Designing a minibinder against a CBS domain-containing protein from Actinomycetota

Target sequence: MATLVRHVMTEEPKTLSASMSAADAAAMMANFDIGSILVVGDRNELAGIVTDRDIVIRVVAKRDDPLQVTLGDIATRLTVEVSPDTELADASKMMADHKVRRLPVTKNGDLVGIVSLGDVALALASKRTVGETLEEVSTSESTASRNDGPDQGTPDRVMASREGPPHA

Starting binder: SEEEEEEEEEMEEEIEDQKRKMKKLMKKRRRTLRKMRESGESSKKVRKVRNKFFKKHQKMQGKLLRLLRALREFRERLQ

The two are predicted to dock like this:
């Protein structure tokens, strides 16, 4: 049985408008314990993705004001997408061919999910090894810790004490 | 003080309530759009309903962000 994108994708991904600020994205990341947010335009068109690393590199490192920099200014454009019915192996190949680590998942013009290279790789390795369907990609303890990027805990004092460590 | 702790808890509760409302909206969006496509509604009509959900979600995100800012500022004032 072929594993499909919908079996491993994150449903209902968090989005923010391209007109919102980098500070808004950081607040959402902290509140929801996630490392990336999809960026959409005024008509719900997918404009790109922003990660906590993007904020560090494109805002903090440049010494720009996170309250003034918009997500449209710093988002990485996503130029390819897949359907929920795409086979996971094909999605993996698309990520490799287009040199992207994430693919938005759309159905009939709807953004319905996002799938990451890590999710694909783990699911394919698990299926190949055990011959199981995808029922719990992470047998890790309850939370999707790999995808949400739990962090080092205390972002409220981060800039005063150290450089931000690299994202995994 | 007890008054400040109580106010903070009320702000935190309002944030969590807003998050629950947004989750319910997205579940309702998913169900509504699925039913419309299953019953053969035109793509134009589906897009119109999708845009309506999108606009409502954007407004709720704005409120959530304002609540998060208010809590942060409250905590900073206590410092």
């Amino acid at each position: 049985m072929a594993t499909l994108v919908r079996h491993v994708m994150t449903e209902e991904p968090k989005t923010l408008s391209a007109s919102m600020s980098a500070a808004d994205a950081a607040a959402m990341m902290a509140n929801f314990d996630i490392g990336s947010i999809l960026v959409v335009g005024d008509r719900n068109e997918l404009a790109g993705i922003v990660t906590d690393r993007d904020i560090v590199i494109r805002v903090v490192a440049k010494r720009d004001d996170p309250l003034q920099v918009t997500l449209g200014d710093i988002a990485t454009r996503l130029t390819v997408e897949v359907s929920p019915d795409t086979e996971l192996a094909d999605a993996s190949k698309m990520m490799a061919d287009h040199k992207v680590r994430r693919l938005p998942v759309t159905k009939n013009g709807d953004l319905v999910g996002i799938v990451s290279l890590g999710d694909v790789a783990l699911a394919l390795a698990s299926k190949r090894t055990v011959g199981e369907t995808l029922e719990e990609v992470s047998t890790s303890e309850s939370t999707a810790s790999r995808n949400d990027g739990p962090d080092q805990g205390t972002p409220d004092r981060v800039m005063a004490s150290r450089e931000g460590p690299p994202h995994a | 003080s007890e008054e400040e702790e109580e106010e903070e808890e009320e702000m935190e509760e309002e944030i969590e309530d807003q998050k629950r409302k947004m989750k319910k909206l997205m579940k309702k969006r998913r169900r509504t759009l699925r039913k419309m496509r299953e019953s053969g509604e035109s793509s134009k009509k589906v897009r119109k309903v999708r845009n309506k959900f999108f606009k409502k979600h954007q407004k709720m995100q704005g409120k959530l962000l304002r609540l998060l800012r208010a809590l942060r500022e409250f905590r900073e004032r206590l410092q």

All structures and binding outcomes here are computed predictions, not measurements.

Binder L64, on the second helix, rests against target F32. Would the L64Q variant be preferred over the starting design for engaging the target?

Result: No, the starting design is predicted to bind better and remains the running best. The variant has no reliable pose. A polar amide is probably a poor partner for the aromatic ring of F32.

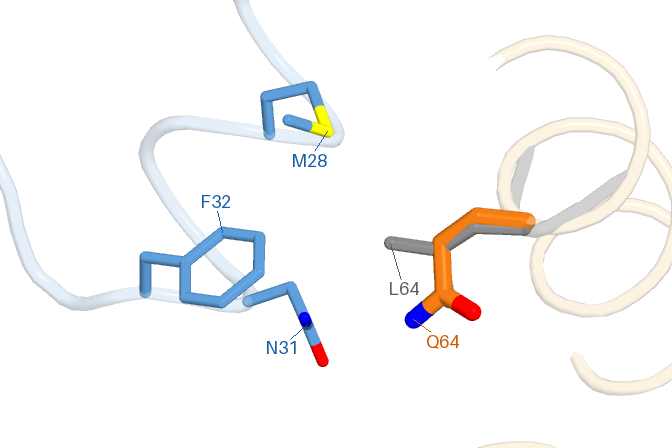
L64Q, laid onto the earlier pose near target M28, N31 and F32, with the old side chain gray, the new one orange and target residues blue. Only one of the repeated predictions is pictured each time, with dashes for its possible hydrogen bonds; a bond that most other predictions lack is treated as absent in the text.

Binder R30, on the first helix, forms a salt bridge with target E12. Is predicted binding lower or higher after R30M?

Result: Neither; it is essentially the same, and the swap is not kept. Methionine lies against E12, so contact from a long, flexible chain may compensate for the lost charge pair.

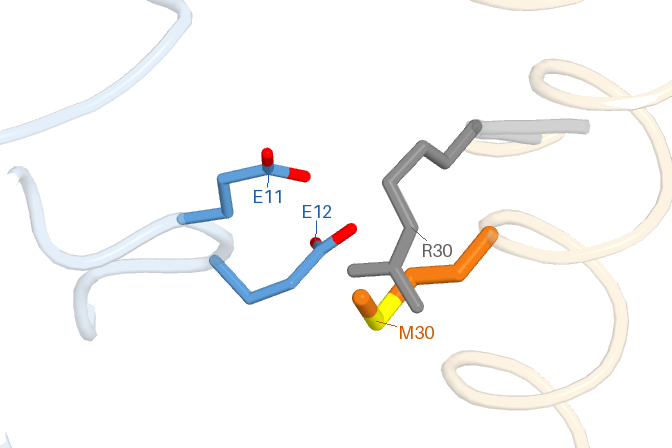
R30M beside target E11 and E12.

Binder R50 grazes target D110, while binder R69 pairs with target D24. How would R50Y with R69A change the interaction?

Result: It would weaken it, by prediction, leaving the pose uncertain. Both swaps remove positive charge near a target carboxylate, and either could be responsible.

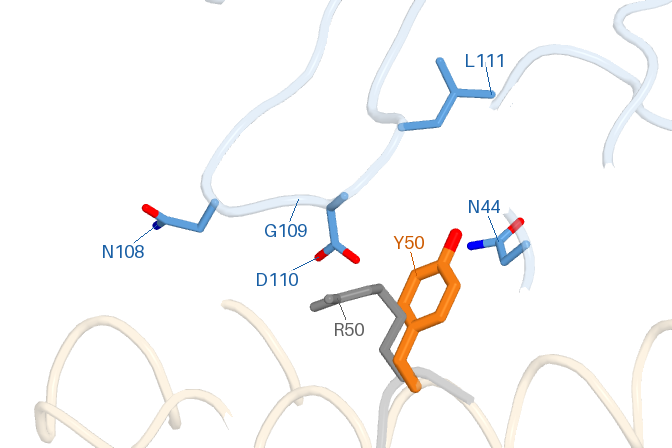
R50Y, laid onto the earlier pose near target N44, N108 and D110.

Binder K19 leans on target N31, and binder Q58 only brushes target S17. Can you say what K19Q with Q58L does to the interaction?

Result: It loosens the modelled interaction, and no dependable pose emerges. Losing lysine's reach or glutamine's polarity might matter, but the effects cannot be separated.

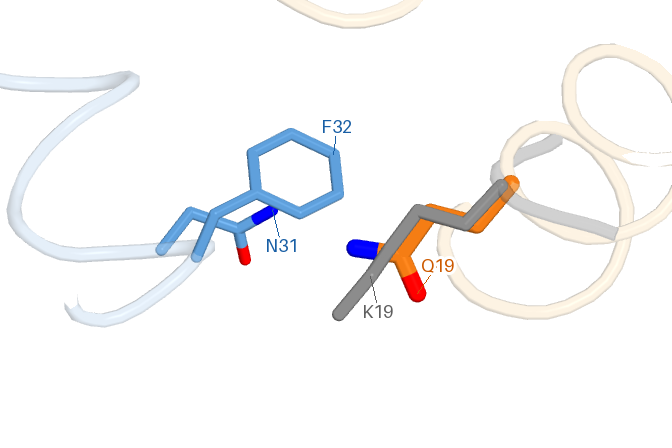
K19Q, laid onto the earlier pose near target N31 and F32.

Binder L33 has no steady target contact, whereas binder F54 sits against target V40 and N44. What does L33N with F54T do to the strength of the complex?

Result: It is predicted to weaken it, with no clear placement of the binder. Threonine probably covers less of V40 than the ring does, though asparagine could also destabilize the first helix.

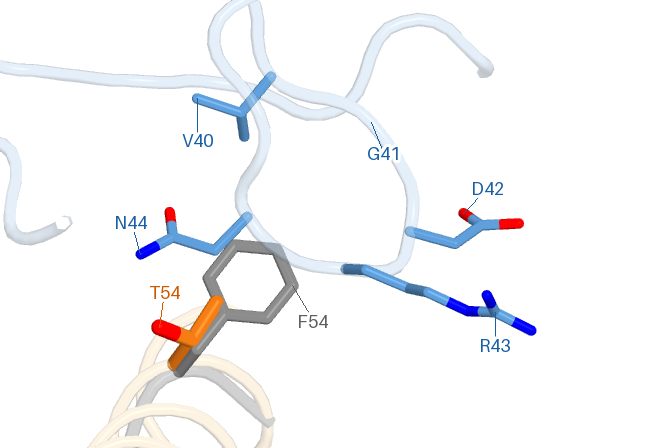
F54T, laid onto the earlier pose near target V40 and N44.

Neither S43 nor R66, on the binder's second helix, touches the target consistently. Would the variant with S43D and R66K be preferred over the running best?

Result: Yes, it is predicted to bind better and becomes the running best. D43 forms a salt bridge with target K107, while K66 makes no lasting contact. Binder R37 gains a salt bridge with target E11, and binder K55 loses its hydrogen bond to the backbone of target D42. The acid facing K107 is a plausible cause, though neither swap is tested alone.

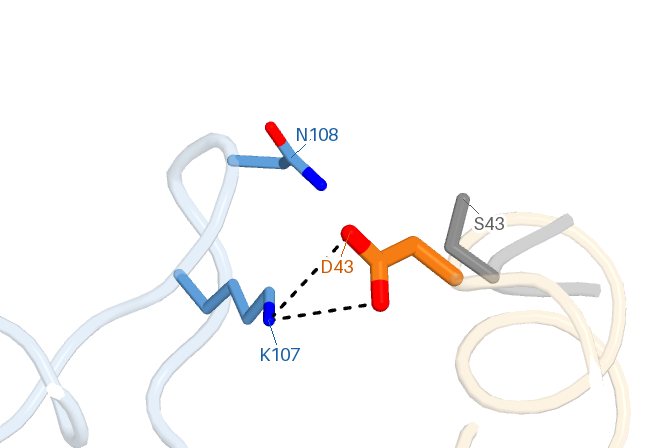
S43D near target K107 and N108, with the old binder laid onto the new pose.

Binder D43 now pairs with target K107, and binder L65 nestles against target M20, D24 and M28. Is predicted binding lower or higher after D43N with L65E?

Result: Much lower, with no trustworthy pose. Asparagine gives up the charge pair, while glutamate brings negative charge to two methionines and an aspartate. Both could hurt.

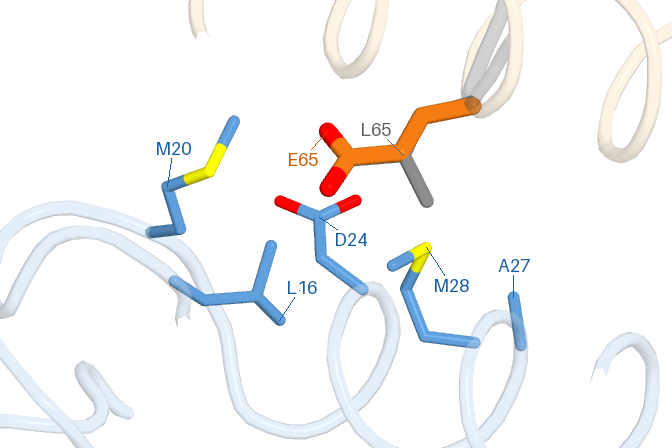
L65E, laid onto the earlier pose near target M20, D24 and M28.

In the running best, R29 hydrogen-bonds to the backbone of target E11, and R50 touches target V112. How would R29Q with R50M change the interaction?

Result: It would weaken it greatly, according to the prediction, and the pose is unresolved. Removing both arginines probably suits this acidic surface poorly, though their individual shares are unknown.

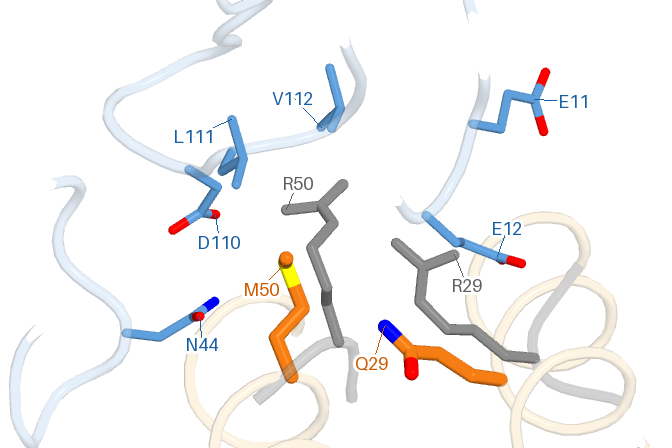
R50M and R29Q near target E11, E12, D110 and V112.

Binder R30 still pairs with target E12, and binder Q58 skims target S17. Can you say what R30Y with Q58D does to the interaction?

Result: It sharply loosens the predicted interaction, leaving no convincing pose. Since methionine was tolerated at position 30, lost charge alone seems an unlikely explanation. The bulky ring or the added acid may be responsible.

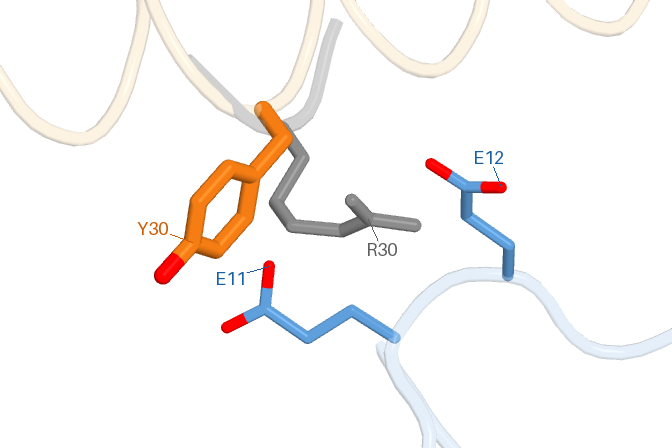
R30Y beside target E11 and E12.

Binder F54 covers target V40 and N44. What does F54R do to the strength of the complex?

Result: It weakens the modelled complex. R54 keeps contact with N44 but not V40. Binder K19 gains a hydrogen bond to the backbone of target N31, but the salt bridges from binder R37 to target E11 and binder D43 to target K107 disappear. The ring may seat the helix in a way that supports those distant pairs.

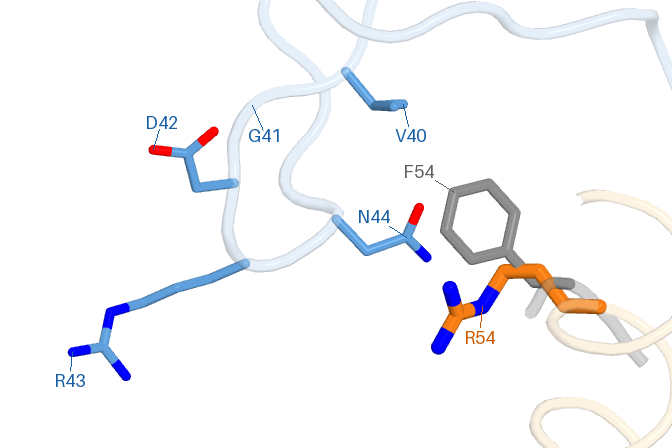
F54R beside target V40 through N44.

With binder F54 again resting on target V40 and N44, would the F54D variant be preferred over the running best?

Result: No, the running best is predicted to bind far better, and the variant's pose is uncertain. Aspartate offers little to nonpolar V40 and may be repelled by nearby target D42.

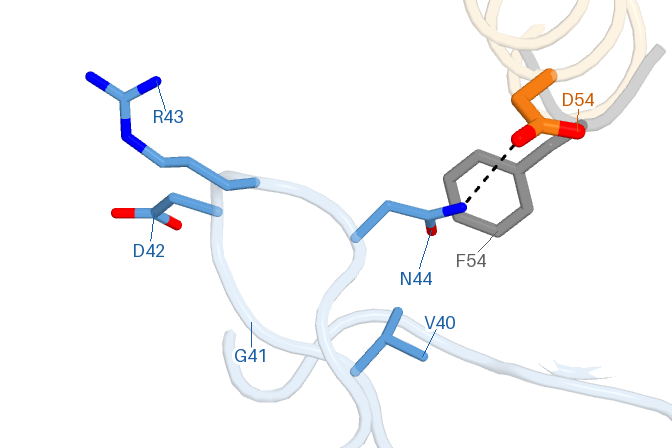
F54D beside target V40, D42 and N44.

Binder E9 makes no regular target contact, unlike binder F54 on target V40 and N44. Is predicted binding lower or higher after E9R with F54R?

Result: Lower, with no reliable pose. F54R alone already does worse, and the distant charge reversal fails to rescue it.

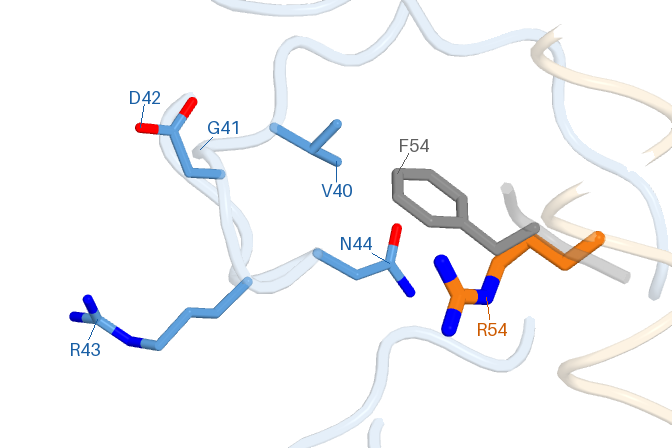
F54R near target V40 and N44.

Binder I15 lightly touches target N31, and binder N51 just reaches target R43, N44 and D110. How would I15Y with N51Y change the interaction?

Result: It would weaken it greatly in the model, which settles on no clear pose. Either tyrosine might crowd the interface, but the contacts do not establish a cause.

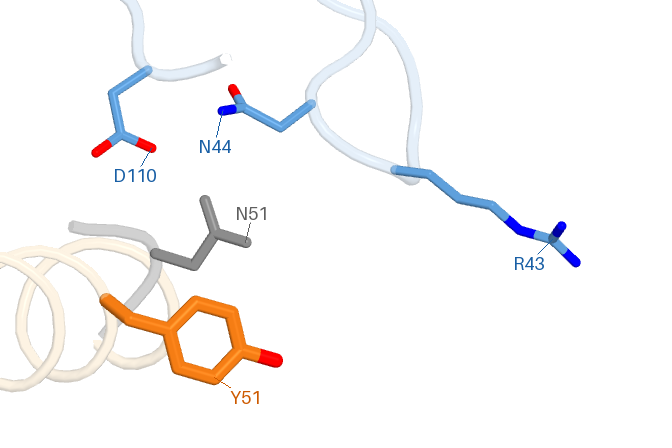
N51Y near target R43, N44 and D110.

Binder R47 lies against target D110, and binder L64 against target F32. Can you say what R47K with L64F does to the interaction?

Result: It tightens the predicted interaction, giving a new running best. K47 adds a salt bridge with D110 and a hydrogen bond to the backbone of target N108, and binder R50 also pairs with D110. F64 spreads across target M28, N31 and F32. Better charge pairing and broader nonpolar contact could both contribute.

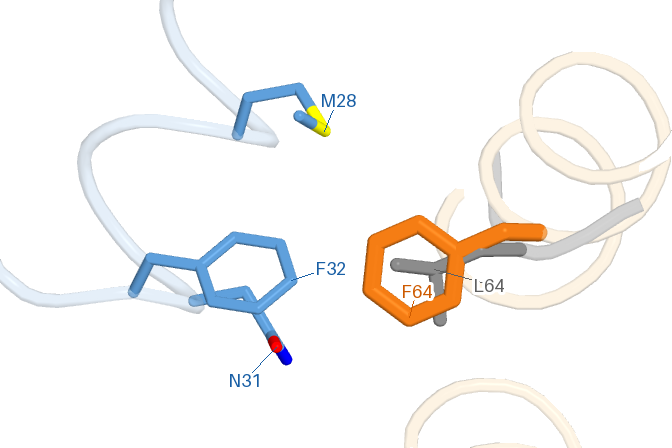
L64F beside target M28, N31 and F32.

Binder H57, on the second helix, has no persistent target contact. What does H57N do to the strength of the complex?

Result: It strengthens the predicted complex and is kept. N57 has no steady contact either, but the first helix changes partners. Binder M22 and K23 meet target F32, and binder M26 moves from target E12 to K14. Hydrogen bonds from binder K19 to target N31 and binder R29 to the target E11 backbone are lost. The effect seems indirect, and the contacts do not explain why it occurs.

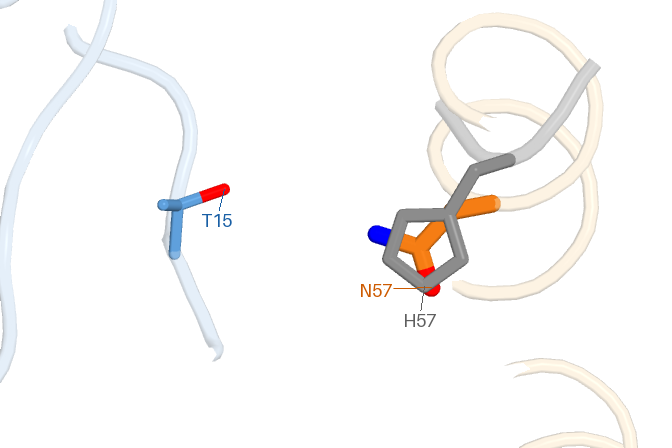
H57N near target T15.

The overall best design carries S43D, R47K, H57N, L64F and R66K. It is predicted to bind far better than the start, with a confidently modelled interface.

Final binder: SEEEEEEEEEMEEEIEDQKRKMKKLMKKRRRTLRKMRESGESDKKVKKVRNKFFKKNQKMQGKFLKLLRALREFRERLQ

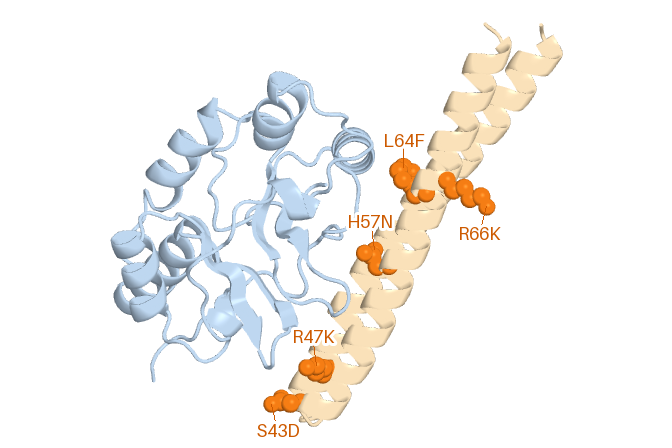
The final complex, with the target pale blue, the binder pale orange and side chains that differ from the start as orange spheres.

The predictions favor nonpolar contacts flanked by complementary charges. The clearest preferences are for a large hydrophobic residue at binder position 54, where phenylalanine covers target V40 and N44, and another at 64, facing target M28 and F32. Binder L65 adjoins that second patch, and binder Q61 hydrogen-bonds to the backbone of target T15.

Around these, the favored design places R29, R34 and R37 against target E11 and E12, K47 and R50 against target D110, and D43 against target K107, although none of these pairs is tested in isolation. Binder position 30 tolerates methionine as well as arginine, and 57 does better with asparagine than histidine.

The predictions argue against charged residues at binder position 54 and glutamine at 64. Less certainly, because the swaps come in pairs, they discourage acids at 58 or 65, removing the arginines at 29 and 50, and tyrosines at 15, 30 or 51.